Q: The target is a bacterial Ltp family lipoprotein, possibly just one domain of it: MTGFSRDGLIDQLSSPYGDGYDRDDATVAVDSLSVDWNEQAVRSARQYLEMSGFSCRGLIEQLSSDFGEKFTRSQATYGARQAGAC

The starting nanobody, numbered sequentially along its chain, is: QVQLQESGGGLVQAGGSLRLSCAASGSNFRIIYNGWYRQAPGKQRELLASIFAAGFILYADSVKDRFTISRDNAKNTVYLQINSLKPEDTAVYYCNSRIRGIPGGLEEYWGQGTQVTVSS

Folding the sequences together gives this model.
Amino acid sequence: MTGFSRDGLIDQLSSPYGDGYDRDDATVAVDSLSVDWNEQAVRSARQYLEMSGFSCRGLIEQLSSDFGEKFTRSQATYGARQAGAC
Amino acid sequence: QVQLQESGGGLVQAGGSLRLSCAASGSNFRIIYNGWYRQAPGKQRELLASIFAAGFILYADSVKDRFTISRDNAKNTVYLQINSLKPEDTAVYYCNSRIRGIPGGLEEYWGQGTQVTVSS
Repeated sequence: MTGFSRDGLIDQLSSPYGDGYDRDDATVAVDSLSVDWNEQAVRSARQYLEMSGFSCRGLIEQLSSDFGEKFTRSQATYGARQAGAC
Repeated sequence: QVQLQESGGGLVQAGGSLRLSCAASGSNFRIIYNGWYRQAPGKQRELLASIFAAGFILYADSVKDRFTISRDNAKNTVYLQINSLKPEDTAVYYCNSRIRGIPGGLEEYWGQGTQVTVSS
């Protein structure tokens, strides 16, 4: 059970706060995974709703923000709807 | 693995102010949530303020006019400004962070706490 986005995982693997991978290498590694990113957005949305009550718009912003989870807006919208915030 | 370190506590007279800091260190982490809590002797730990990575902020009603949470993403540090302090604010103040973990979901981390003592 997780909830990471493609871009969030790439960013975390290539983070400057440790011995991070080169960003191009991290991108290749993440793109080699067989992941349903819409399903990840649903999992992430449910995790946020357990922590706090979010409006539909607020949850989409948290899921898609560059400072948040970095899902695409389409993925974030799907996740928020499937989790019941929309 | 992430470590949280609070600082900024101490002894202050009633009416005074303190700025608490919580610095996160480690590798391969991304903080999606920060919370400040406190626990006085003989009482349950209570949530004071929360900030989510996209900027959504919540305050407990008991402190919303006196406390302000903020974060500095460049320093991986969250702050709690605590103003107009009262003797009943005396407690150990804890920071909490939740991060996106691999492969699990959210991982929760706590600091060791910083004592705030408000004299009358």

A: All structures and binding effects described here are computed predictions, and however plausible, none has been measured.

Q: What does G101E, in the binder's CDR3, do?

A: Predicted affinity rises sharply, and this becomes the working design. Like the glycine, Glu101 only grazes target Phe4 and Gln12, so its own contacts don't explain the gain. Elsewhere, binder Asn28 gains contacts with target Gly18 and Asp19, and binder Arg30 hydrogen-bonds to target Gln12, while binder Ala54 and Gly104 lose backbone hydrogen bonds.

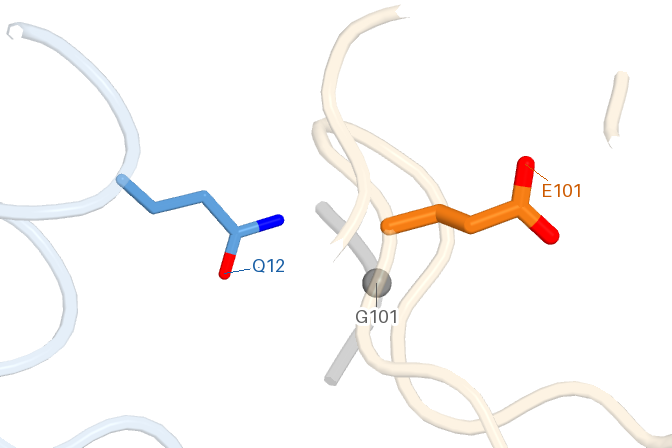
G101E beside target Gln12, with the old side chain gray, the new one orange and target residues blue. In every panel, a dashed line is a polar contact in that particular model; the text counts only contacts that most of the models share.

Q: What about F52L, in CDR2?

A: It is predicted to be strongly deleterious. Binder Phe52 rests against target Tyr48, Met51, Ser52 and Phe54, and with leucine no reliable binding mode emerges. This largely hydrophobic patch may need a broad, flat ring.

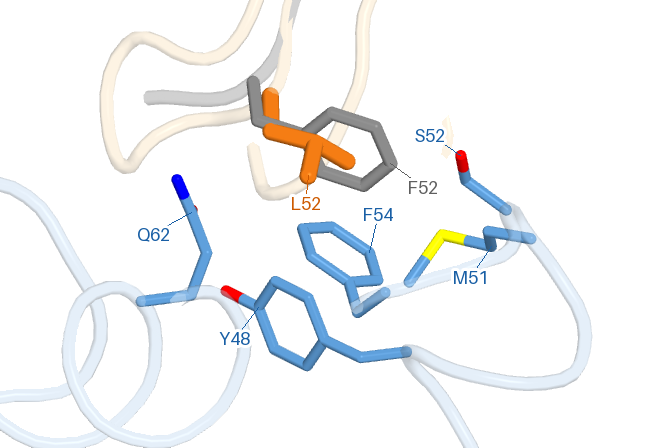
F52L overlaid near target Tyr48, Met51, Ser52 and Phe54.

Q: How does Y33G/G105A fare, in CDR1 and CDR3?

A: Predicted affinity falls steeply. Binder Tyr33 lies against target Met51, and binder Gly105 skims target Thr2 and Phe4, but neither replacement keeps a lasting contact. Losing the tyrosine's packing is a plausible cause, though the trial doesn't separate the mutations.

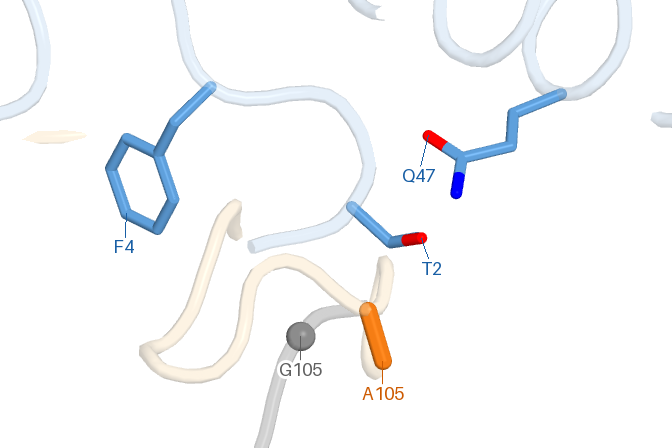
G105A with target Thr2, Phe4 and Gln47.

Q: And A53S, in CDR2?

A: It is predicted to be neutral and isn't kept. Binder Ala53 only brushes target Phe67, whereas serine hydrogen-bonds to that residue's backbone and to target Gln62. Binder Asn28 and Arg30 lose hydrogen bonds, which may cancel the gain.

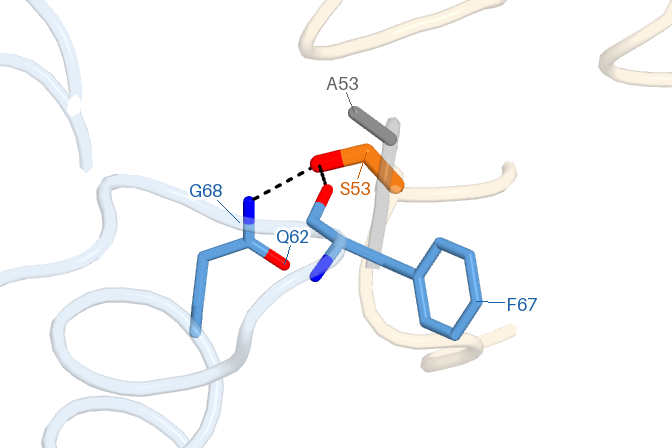
A53S with target Gln62, Phe67 and Gly68.

Q: What happens with F29Y/L58G, in CDR1 and CDR2?

A: The pair is predicted to be very harmful. Binder Tyr29 stays at the margin, adding a faint contact with target Tyr17 to the phenylalanine's with target Gln12. Binder Gly58 loses the leucine's light touch on target Ser52. Such small changes explain little, although glycine might loosen the binder's backbone.

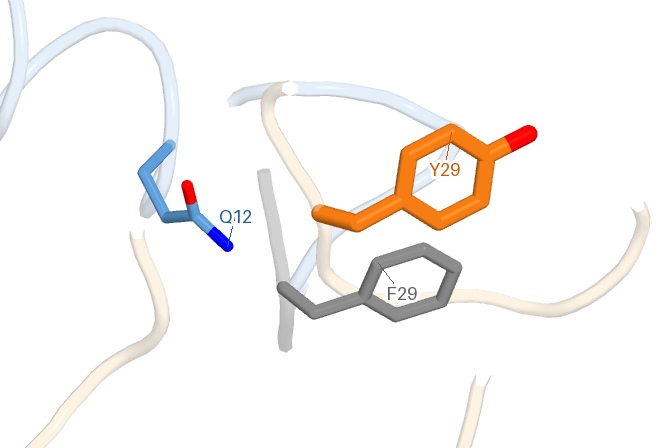
F29Y beside target Gln12.

Q: What does F52Y do?

A: Predicted affinity falls a long way. Tyrosine keeps the ring that meets target Tyr48, Met51 and Phe54, yet the complex can't be modelled with confidence. Perhaps the patch has no room for a hydroxyl, or no partner for one once it is buried.

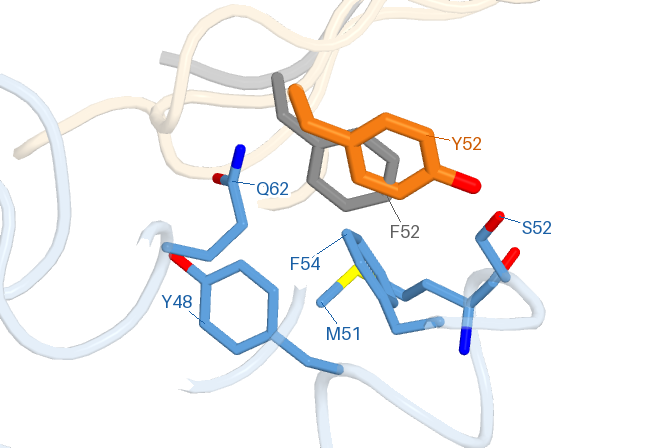
F52Y overlaid near target Tyr48, Met51, Ser52 and Phe54.

Q: And A53G/R100Q, in CDR2 and CDR3?

A: This is predicted to be highly deleterious, leaving the binder's placement uncertain. Binder Ala53 hardly reaches target Phe67, but binder Arg100 lies against target Gly3 and Phe4, hydrogen-bonds to Thr2, Gln12, Ser44 and Gln47, and forms a salt bridge with Glu69. The shorter, uncharged glutamine is thus the likelier cause, though it isn't tested alone.

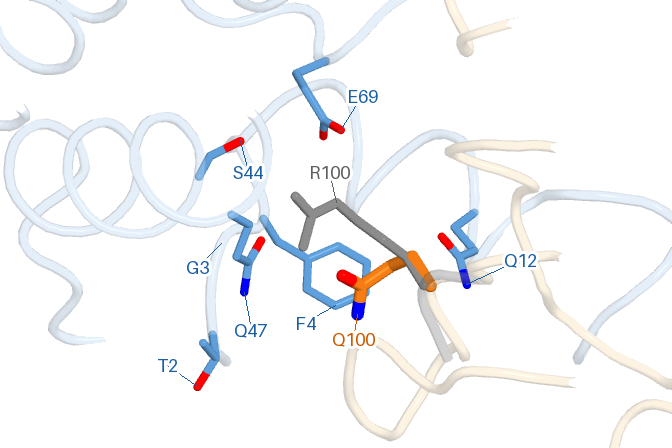
R100Q overlaid near target Phe4, Ser44, Gln47 and Glu69.

Q: What comes of F52V/R100G?

A: There is a large fall in predicted affinity. The binder sits differently, with its Val52 against target Tyr21 and Ala29, away from the phenylalanine's patch, and its Gly100 holding none of the arginine's contacts. The original arrangement probably depends on one or both large side chains.

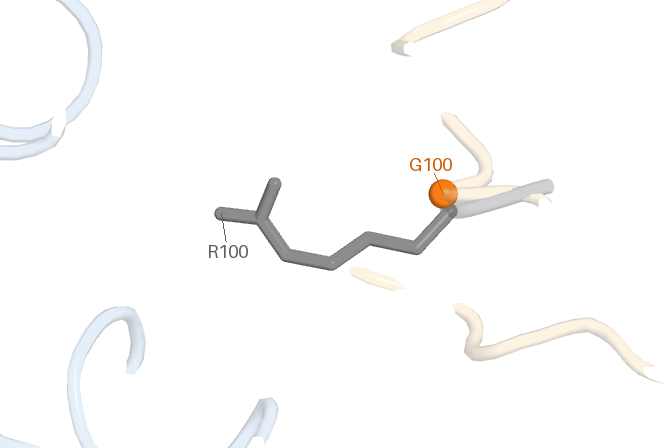
R100G, with the earlier binder overlaid on the variant's pose.

Q: How about N28I/A54G, in CDR1 and CDR2?

A: Predicted affinity falls. Binder Asn28 hydrogen-bonds with target Gln12, Tyr17 and Asp19, whereas isoleucine, lacking the polar amide, merely grazes Tyr17. Binder Gly54 also loses most of the alanine's packing against target Gln62. Either loss could matter.

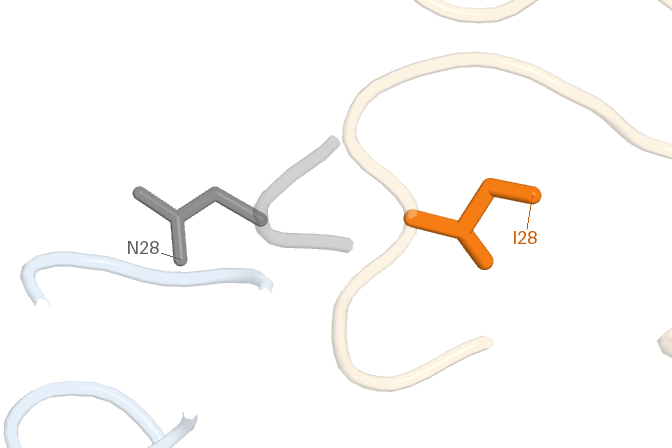
N28I, with the earlier binder overlaid on the variant's pose.

Q: What is the effect of R30K/A54L, in the same loops?

A: It is predicted to be severely harmful, and no dependable structure results. Binder Arg30 hydrogen-bonds to target Gln12 and the Gly68 backbone and pairs with Glu69. Lysine keeps the charge but may not reproduce those bonds, or leucine may be too bulky where binder Ala54 meets target Gln62.

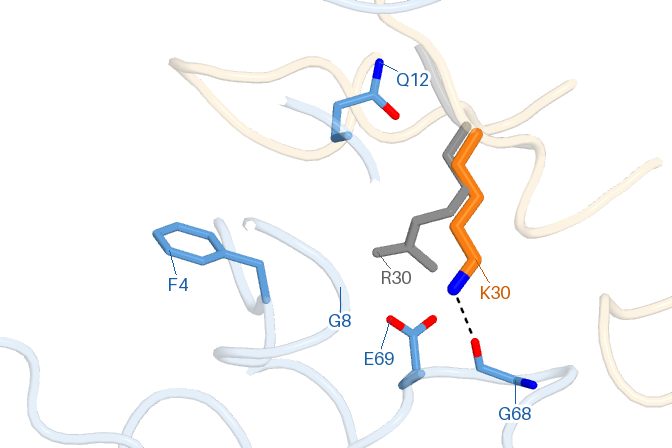
R30K with target Gln12, Gly68 and Glu69.

Q: And G26I/N28G, both in CDR1?

A: The pair is predicted to be deleterious. Binder position 26 makes no stable contact either way, while binder Gly28 trades the asparagine's hydrogen bonds for glancing contacts with target Asp11 and Ser15. Binder Arg30 switches its salt bridge from target Glu69 to Asp11, as it does with N28I/A54G, suggesting that Asn28 helps position the loop.

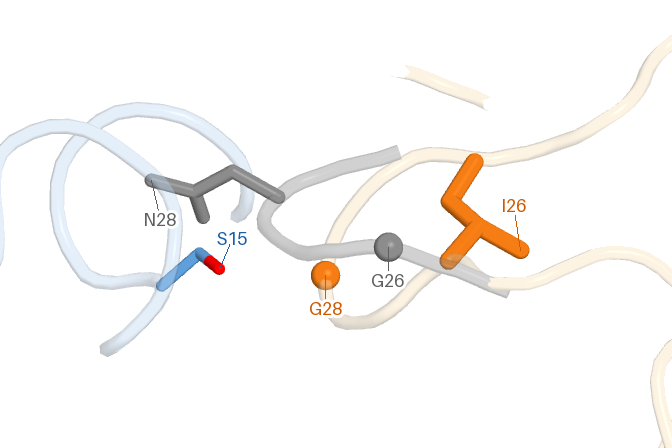
G26I/N28G with target Ser15.

Q: What does I32M/A54K do, in CDR1 and CDR2?

A: Predicted affinity falls heavily. Binder Ile32 rests on target Tyr48 and binder Ala54 on target Gln62, but their replacements can't be placed reliably. As with leucine, a long side chain at position 54 may crowd the interface.

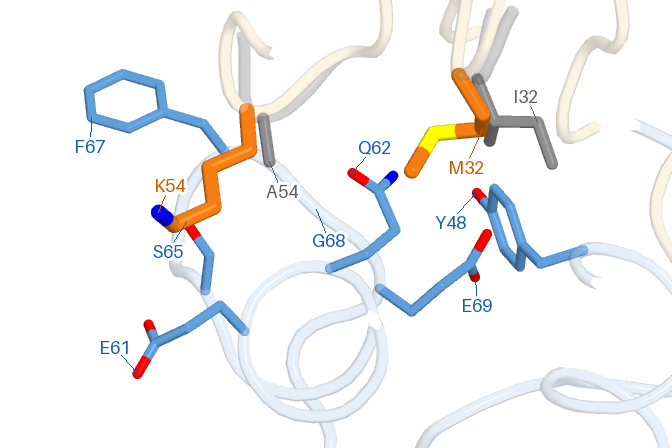
I32M/A54K with target Tyr48, Glu61, Gln62 and Glu69.

Q: What about F29Y/I32M together?

A: This is predicted to be beneficial, and both mutations join the working design. Binder Tyr29 now settles against target Gln12 and Gly18. Binder Met32 keeps the contact with target Tyr48, extends to Gly68 and Glu69, and hydrogen-bonds through its backbone to Gln62. Methionine's flexible reach may suit this surface, and the gain comes despite binder Asn28 losing contacts. The earlier setbacks with these mutations therefore probably owe more to their partners, L58G and A54K.

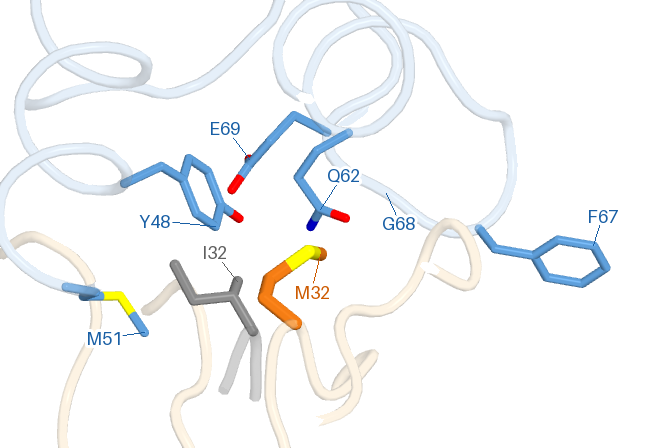
I32M with target Tyr48, Gln62, Gly68 and Glu69.

Q: How does S27R/L58F fare, in CDR1 and CDR2?

A: Predicted affinity is essentially unchanged, so the working design stands. Where binder Ser27 skims target Tyr17, arginine meets Gly18 and forms a salt bridge with Asp19. Binder Phe58, like the leucine, scarcely reaches target Ser52. A salt bridge at the rim may add little because water competes for both charges.

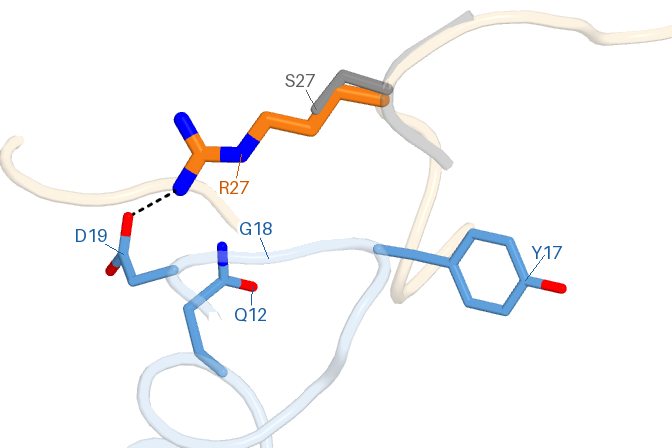
S27R with target Tyr17, Gly18 and Asp19.

Q: And R30Q/F52I?

A: It is predicted to be very deleterious, with no trustworthy model of the complex. Glutamine removes binder Arg30's positive charge from beside target Lys70, but may also forfeit its hydrogen bond to target Gly68. Isoleucine removes the ring lying on target Tyr48, Met51 and Phe54, which, judging by F52L, could suffice to explain the loss.

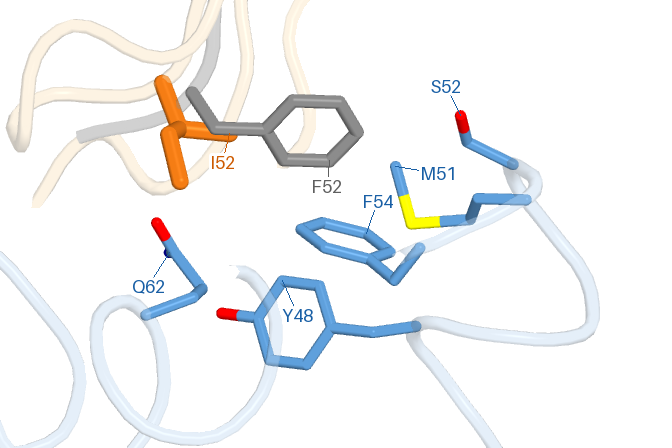
F52I overlaid near target Tyr48, Met51, Phe54 and Gln62.

Q: What happens with L58N/L106F, in CDR2 and CDR3?

A: Predicted affinity rises, and the working design takes both mutations. In place of the leucine's faint contact, binder Asn58 hydrogen-bonds to target Ser52 and the Gly53 backbone. Binder Leu106 leans on target Tyr48 alone, while phenylalanine also covers Gln47 and Met51. Both look like better chemical matches, but their shares can't be separated.

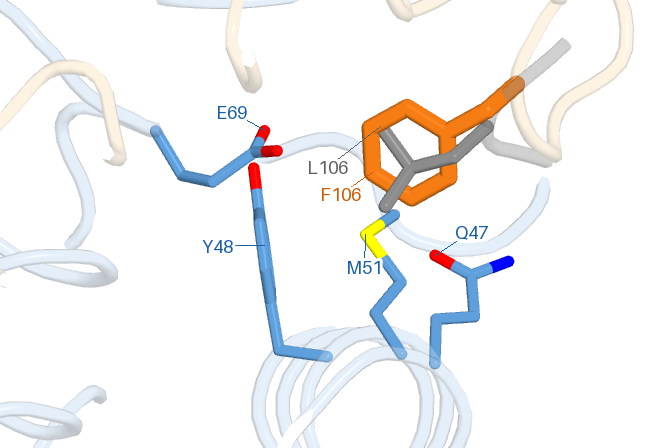
L106F with target Gln47, Tyr48 and Met51.

Q: Which design is best overall?

A: The one carrying F29Y/I32M/L58N/G101E/L106F, with a confidently modelled interface and predicted affinity far above the start: QVQLQESGGGLVQAGGSLRLSCAASGSNYRIMYNGWYRQAPGKQRELLASIFAAGFINYADSVKDRFTISRDNAKNTVYLQINSLKPEDTAVYYCNSRIREIPGGFEEYWGQGTQVTVSS

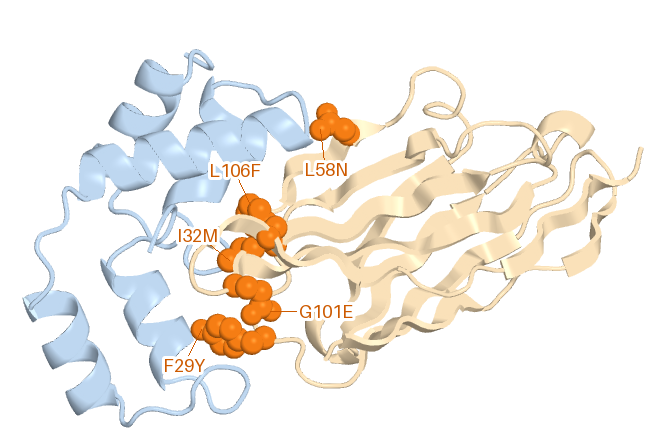
The whole final complex, with the target pale blue, the binder pale orange and side chains that differ from the start as orange spheres.

Q: What does this target want from a binder?

A: The predictions favor aromatic and hydrophobic cover for target Tyr48, Met51 and Phe54, supplied by binder Met32, Tyr33, Phe52, Phe56 and Phe106. Phe52 is the clearest requirement, since neither leucine nor tyrosine can stand in for it.

Around that patch, they favor binder Arg100 reaching target Ser44, Gln47 and Glu69, a small Ala54 against target Gln62, a polar Asn58 by target Ser52, and Tyr29 along target Asp11, Ser15 and Tyr17, though this evidence comes from paired mutations. Binder Glu101 is strongly favored on its own, for reasons its contacts leave open.

They argue against bulk at binder position 54, against glycine in place of contacting side chains and, more tentatively, against replacing binder Asn28 or Arg30. An extra hydrogen bond or salt bridge doesn't guarantee a rise in predicted affinity.